The target is the co-chaperone DjlA N-terminal domain-containing protein from Alteromonas macleodii.

Target sequence: MLDNDEKQAFNEALLKLMLLIYRIDHKITLAEQDKFDEIKRRMDWQSTINIESYITHASGLVSQYVNEKRPLDLLKAIREDLNYDPKLAIGMAQAMMDIDQSRHEDEEEIMSYLTTKLTIAA

Starting nanobody, numbered sequentially along the chain: DVQLVESGGGLVQPGGSLRLSCAYSGSISSIFRIDWYRQAPGKERELVAGIDLFENLKADSTNYADSVKGRFTISRDSAKNTVYLQMNSLKPEDTAVYYCNARVVEDGEPYNYWGQGTQVTVSS

Structure prediction before any mutation:
């Protein structure tokens, strides 16, 4: 009940983060699609906008940032929302990046931003 | 730092059951995943089962090696800071040292901590 707006803002930011990682190396795998399906089932989605419709909209936005070579600008835009649960944001980013056991240079930049710019509670 | 202590190993006959415990302590709020691995003599350490520890997602995400699916169940009790591996229908090939591993986010880097292991022996 409390924090519903912050929780939903985090949900949306997490999906954008996952989409960013998914698109940054321009490779699509079944394992990545399975991870999205898992998160859709597990996320406590609080918006009247259907989660599938949100993902479709966010995919377009994320692709624009990637095509313009501005992934850090997207990260800056969602950073405050990700701070609702930094452990989940960083842990999910790691899970996504570890799926094919190789890490693109841009993925390293994303992880470095998350681990240095999010506020991690002790 | 995170500390992990495994317990619950022992000698059991084929078809028997054991429950392993992995008690975690220290900077526990930084742990986002616990995995069980096992290593038989002369073999490489292999993943057995894993569970993530995210408070803001519904239901835990678990995964299992094909060789243990349907026989082993991983679960957690966050009030006790413990992850369990329930092992049913045990076979001689399950004989190994079982280790738990914690994945954490600590000081800007993901990091792994290992326990010392517990021996499981399945023999007539």
């Amino acid at each position: 009940m409390l924090d519903n707006d912050e929780k939903q803002a985090f949900n949306e930011a997490l999906l954008k983060l996952m989409l960013l990682i998914y698109r940054i190396d321009h490779k699509i795998t079944l394992a990545e699609q399975d991870k999205f399906d898992e998160i859709k089932r597990r996320m406590d989605w609080q918006s009247t906008i259907n989660i599938e419709s949100y993902i479709t909209h966010a995919s377009g936005l994320v692709s624009q940032y990637v095509n313009e070579k501005r992934p850090l600008d997207l990260l800056k835009a969602i950073r405050e929302d990700l701070n609702y649960d930094p452990k989940l944001a960083i842990g999910m980013a790691q899970a996504m990046m570890d799926i094919d056991q190789s890490r693109h240079e841009d993925e390293e930049e994303i992880m470095s931003y998350l681990t240095t710019k999010l506020t991690i509670a002790a | 730092d995170v500390q992990l202590v495994e317990s619950g190993g022992g000698l059991v006959q084929p078809g028997g059951s054991l429950r392993l415990s992995c008690a975690y302590s220290g900077s526990i709020s930084s742990i986002f995943r616990i995995d069980w691995y096992r290593q038989a003599p002369g073999k490489e350490r292999e993943l057995v089962a894993g569970i993530d520890l995210f408070e803001n997602l519904k239901a835990d995400s678990t995964n299992y090696a094909d060789s243990v699916k349907g026989r082993f169940t991983i679960s957690r009790d966050s009030a006790k800071n413990t992850v369990y591996l329930q092992m049913n229908s045990l076979k001689p090939e399950d004989t190994a040292v079982y280790y738990c591993n914690a994945r954490v986010v600590e000081d800007g880097e993901p990091y792994n901590y290992w326990g010392q292991g517990t021996q499981v022996t399945v023999s007539s």

All structures and changes in binding described here are computed, and none has been checked by measurement.

Problem. What happens when the binder takes F32H in CDR1 and F54H in CDR2 together?

Solution. Predicted binding is far weaker, and the model cannot place the variant reliably. F32 lay against target K87 and G91, and F54 against L88, G91 and M92. Smaller, more polar histidines probably suit this largely nonpolar surface poorly, though neither change can be blamed alone.

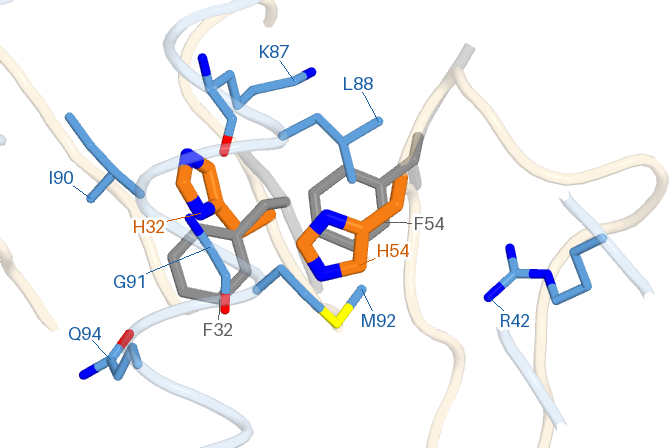
F32H and F54H laid onto the earlier pose near target K87, L88, G91 and M92, with old side chains gray, new ones orange and target residues blue. Here and below, any dashes link polar atoms that lie close in one sampled model; the text follows the consensus of the predictions, so the two can differ.

Problem. How does the starting design respond to N56V in CDR2?

Solution. Computed binding goes down sharply. Binder N56 made a hydrogen bond to target D85, which a valine side chain cannot do, and the variant has no dependable pose. The acidic D85 seems to need a polar partner.

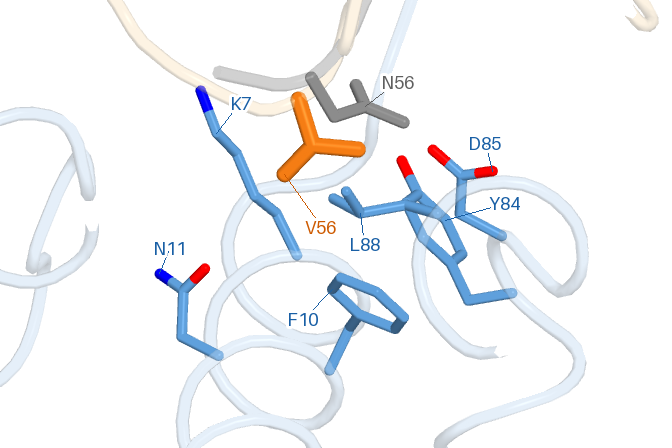
N56V beside target Y84, D85 and L88.

Problem. What does Y111R in CDR3 do to the starting design?

Solution. The variant ranks about level. Neither tyrosine nor arginine holds a lasting contact with the target. Neighboring binder P110 newly meets target T115, to no clear benefit, and the change is not kept.

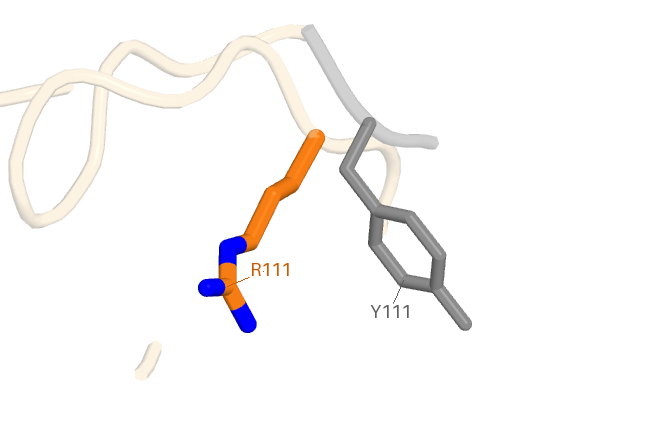
Y111R, with no target residue close enough to draw.

Problem. F54Y adds a hydroxyl to a CDR2 ring. What follows?

Solution. Predicted binding is weaker. Tyrosine still rests on target L88 and G91, but trades M92 for K87. The hydroxyl may be unwelcome on this greasy patch, so phenylalanine stays.

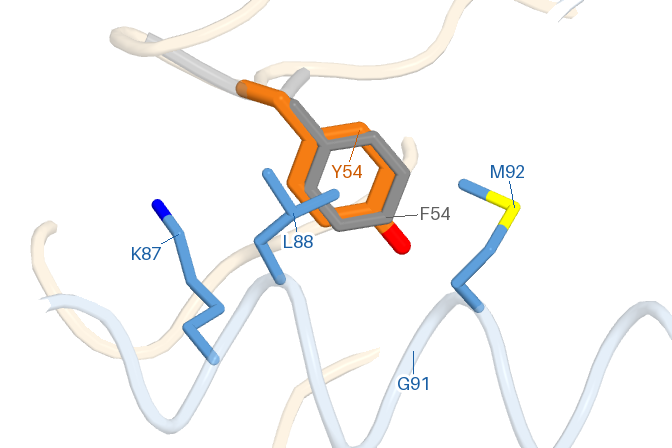
F54Y among target K87, L88, G91 and M92.

Problem. How does I31E in CDR1 fare?

Solution. By the model, the variant is much less likely to bind, and its placement is uncertain. Binder I31 hydrogen-bonded to target K87 through its backbone, which glutamate could also do, so that contact does not explain the result. A charge here may disturb the loop or sit badly near target D85.

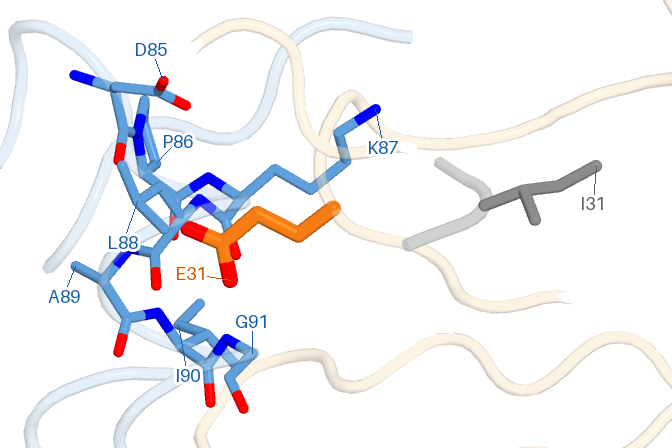
I31E laid onto the earlier pose, along target D85 to G91.

Problem. What comes of pairing K58Y in CDR2 with V105I in CDR3?

Solution. Computed binding is essentially unchanged. Binder Y58 keeps the lysine's backbone hydrogen bonds to target R42 and its contact with R42 and D44, adding contact with M43 and a hydrogen bond to D44. Binder I105 reaches target K87 as well as I90, while P110 loses target Q94. The added contacts bring no net gain, and the starting design remains the running best.

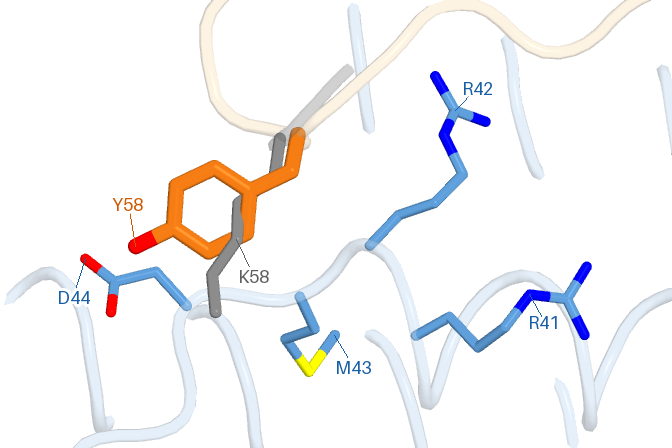
K58Y beside target R41, R42, M43 and D44.

Problem. What is the effect of P110V in CDR3?

Solution. Predicted binding is stronger, and this variant becomes the running best. Proline sat against target Q94, whereas valine only grazes target I90, Q94, M111 and T115. Such light contacts explain little, but a branched nonpolar group may suit this spot, or removing the proline ring may let the loop settle.

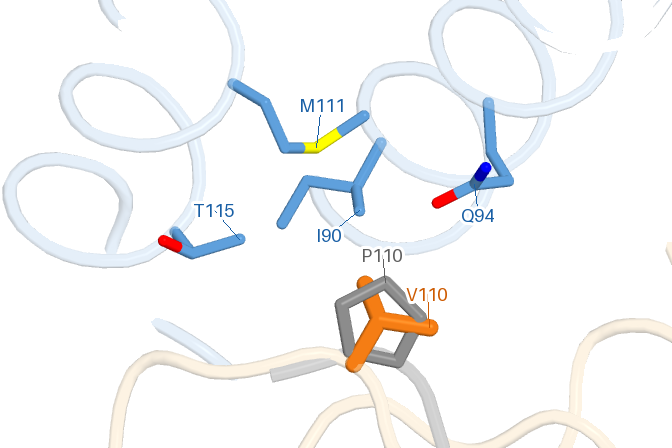
P110V near target I90, Q94, M111 and T115.

Problem. With V110 in place, how do L53I in CDR2 and V105T in CDR3 perform together?

Solution. The variant ranks higher, and both changes are carried forward. Binder I53 keeps the leucine's backbone hydrogen bond to target K87. Binder T105 touches target I90, where valine touched both I90 and I120. These contacts do not explain the gain or show which change supplies it.

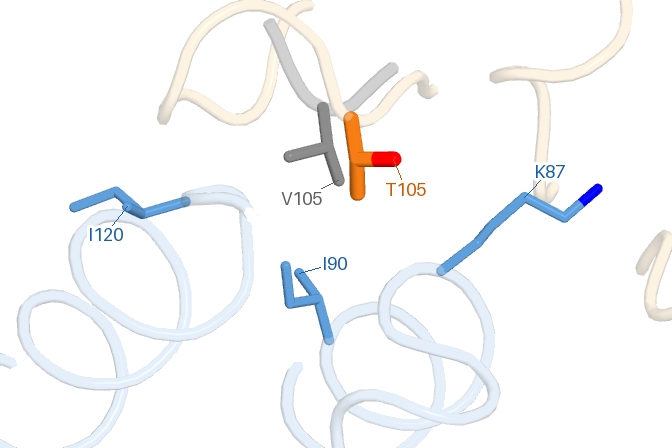
V105T near target K87, I90 and I120.

Problem. What if T105V restores the valine while I53 stays?

Solution. Computed binding holds roughly steady. Valine regains target I120 alongside I90, yet either small branched residue seems to serve. This points to L53I as the source of the preceding gain. The running best keeps T105.

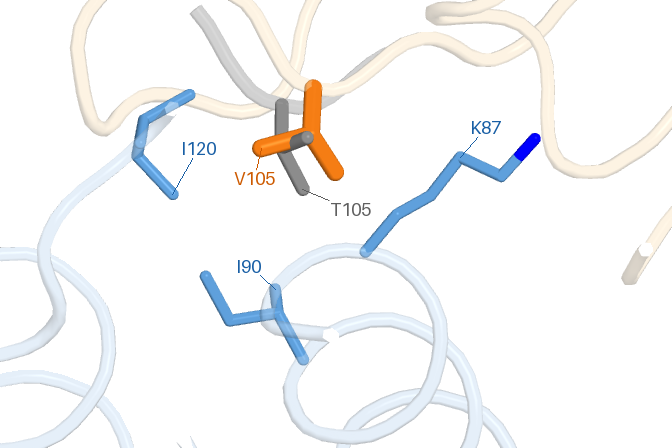
T105V near target K87, I90 and I120.

Problem. How does the running best take F54G in CDR2?

Solution. Predicted binding is much weaker, with no trustworthy pose. The ring covered target K87, L88, G91 and M92. Glycine has no side chain to fill that space and probably loosens the loop too.

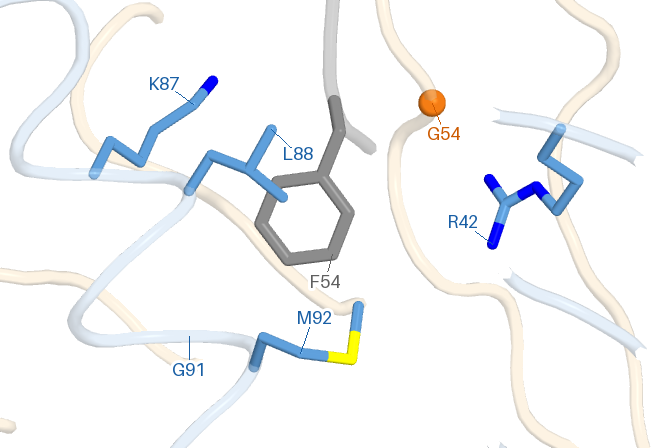
F54G laid onto the earlier pose, facing target K87, L88, G91 and M92.

Problem. Binder D52 in CDR2 lies near both acidic E38 and basic R42 of the target. What does D52I do?

Solution. Computed binding goes down steeply, and the model finds no convincing arrangement. Isoleucine removes the like-charge encounter with E38, but also the salt bridge to R42. The bridge apparently matters more than the repulsion.

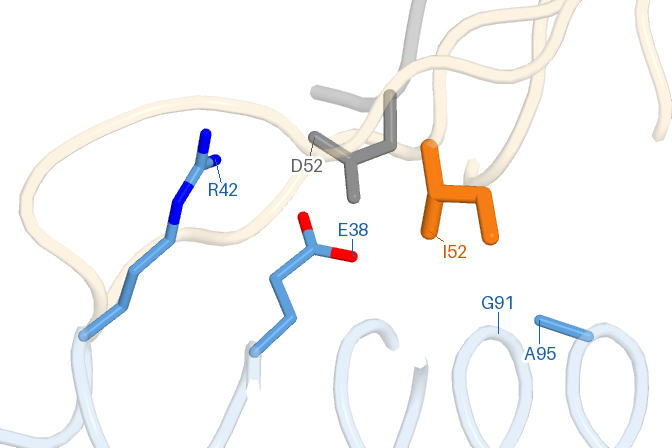
D52I near target E38, R42, G91 and A95.

Problem. What does Y111R do now that the binder carries I53, T105 and V110?

Solution. The variant ranks higher and becomes the running best. Again neither side chain keeps a steady hold on the target, so contacts offer no explanation. The change was neutral in the starting design, which suggests an indirect effect that depends on the other changes, perhaps the adjacent V110.

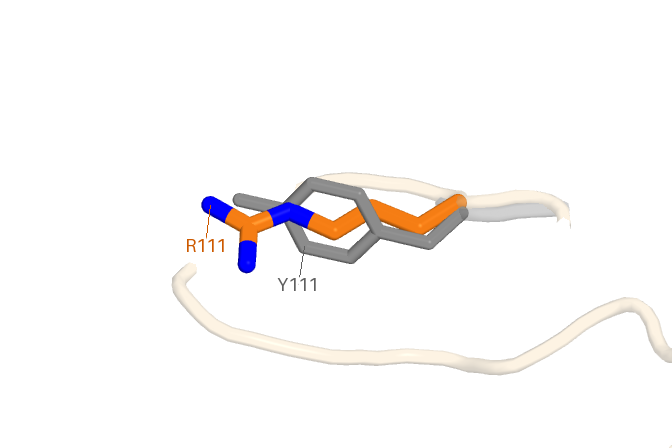
Y111R, with no target residue within drawing range.

Problem. With R111 present, what is the result of F54G?

Solution. The model again finds the variant far less likely to bind and cannot settle on a pose. The ring's contact with target K87, L88 and G91 is given up, and R111 does not compensate.

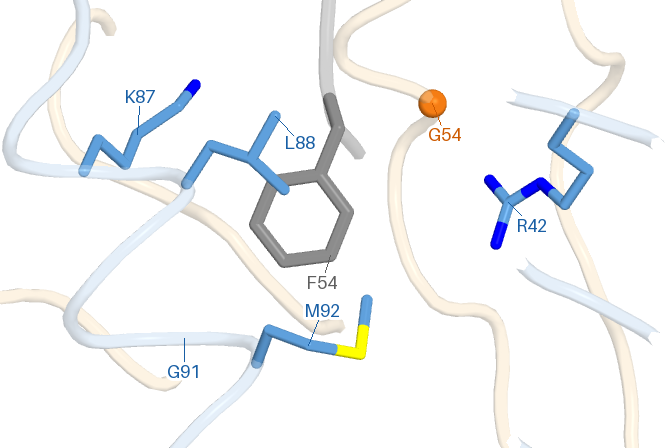
F54G laid onto the earlier pose, near target K87, L88, G91 and M92.

Problem. What happens when I53L returns this CDR2 position to leucine?

Solution. Predicted binding is weaker. The backbone hydrogen bond to target K87 survives, but binder L57 loses target I39, while binder F32 gains target Q94. Isoleucine, which branches closer to the backbone, may shape the loop more suitably. This supports crediting L53I earlier, and I53 stays.

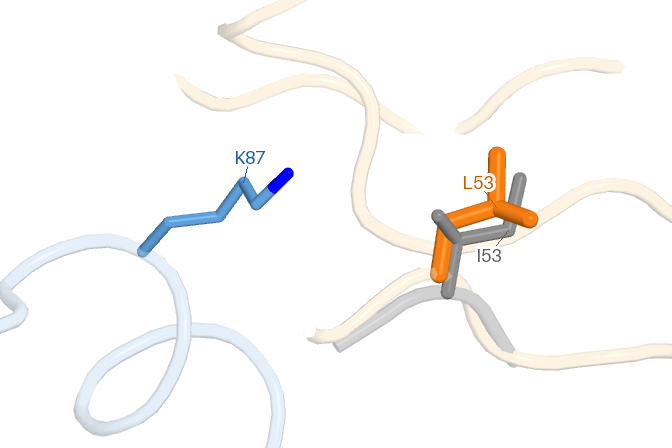
I53L beside target K87.

Problem. How do D52I and I53L behave in combination?

Solution. The variant ranks far lower and has no reliable pose. Binder D52 supplied the salt bridge to target R42, and I53 a backbone hydrogen bond to target K87. Each change was unfavorable separately, and D52I alone caused a similarly large drop.

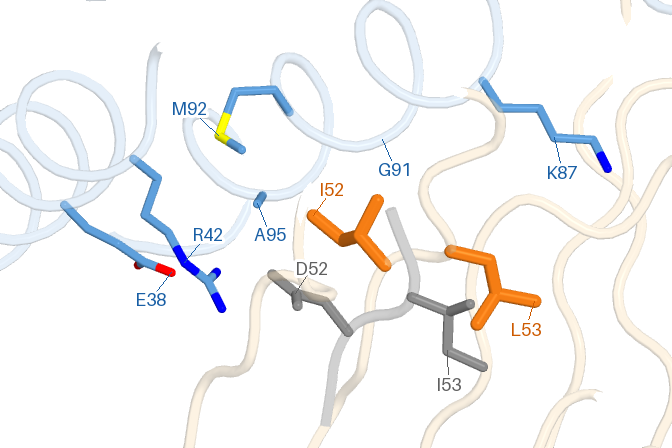
D52I and I53L near target E38, R42, K87 and M92.

Problem. What does S29Y in CDR1 bring?

Solution. Computed binding goes down a long way. The backbone hydrogen bond to target K87 persists, but binder E55 loses its salt bridge to K87, and binder L57 loses target I39. The bulky ring may shift the binder enough to disturb CDR2.

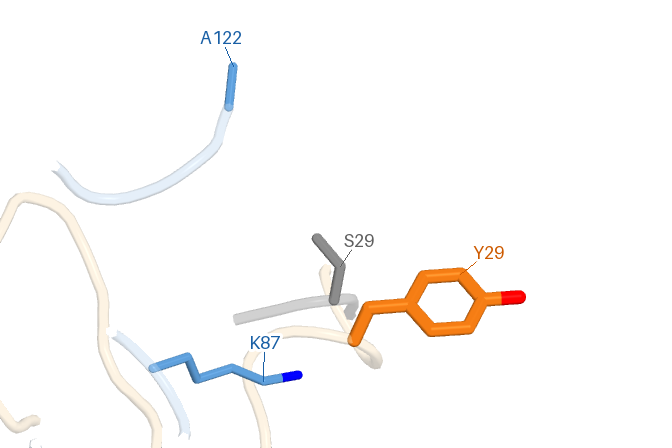
S29Y near target K87 and A122.

Problem. V110T swaps a methyl for a hydroxyl in CDR3. What is the outcome?

Solution. Predicted binding is far weaker. Threonine still brushes target I90 and Q94 but no longer T115, and binder L57 loses target I39. The residues are similar in shape, so polarity is a plausible cause, although these faint contacts hardly account for so large a fall.

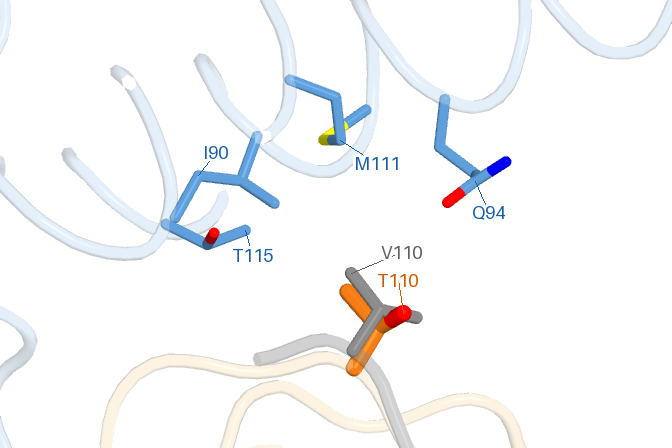
V110T near target I90, Q94, M111 and T115.

Problem. What follows when D52K reverses the charge at this CDR2 position?

Solution. By the model, the variant is much less likely to bind, and no firm pose emerges. Lysine could pair with target E38, but it gives up the salt bridge to R42 and puts a positive charge beside that arginine. Like D52I, it suggests that R42 is the partner to satisfy.

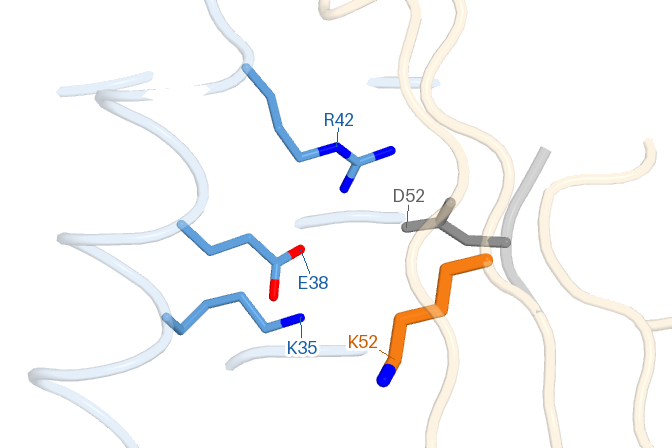
D52K laid onto the earlier pose, near target K35, E38 and R42.

The best design overall carries L53I, V105T, P110V and Y111R. It ranks far higher than the start, and its predicted interface is confident.

Final sequence: DVQLVESGGGLVQPGGSLRLSCAYSGSISSIFRIDWYRQAPGKERELVAGIDIFENLKADSTNYADSVKGRFTISRDSAKNTVYLQMNSLKPEDTAVYYCNARVTEDGEVRNYWGQGTQVTVSS

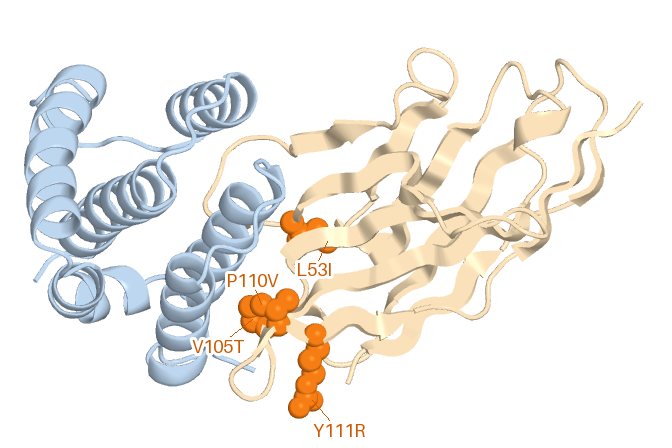
The final complex, with the target pale blue, the binder pale orange and the side chains that differ from the start as orange spheres.

The predictions favor a binder that covers the target's K87, L88 and G91 surface with nonpolar rings, here F54 and F32, and meets the surrounding charges with polar partners. Binder D52 pairs with target R42, and N56 with D85. The modelled interface also joins binder E55 to target K87, R103 to D98 and S61 to E38, with L57 against I39, R42 and L88, though these binder positions were never varied. Backbone hydrogen bonds run from binder positions 29, 31 and 53 to target K87, and from 58 and 59 to R42.

Predicted binding is best with isoleucine at binder position 53, valine at 110 and, in that setting, arginine at 111, all probably acting partly or wholly indirectly. Position 105 accepts valine or threonine against target I90. The predictions argue against removing the ring at 54 or making it more polar, a nonpolar or positive residue at 52, valine at 56, glutamate at 31, a bulky ring at 29 and threonine at 110.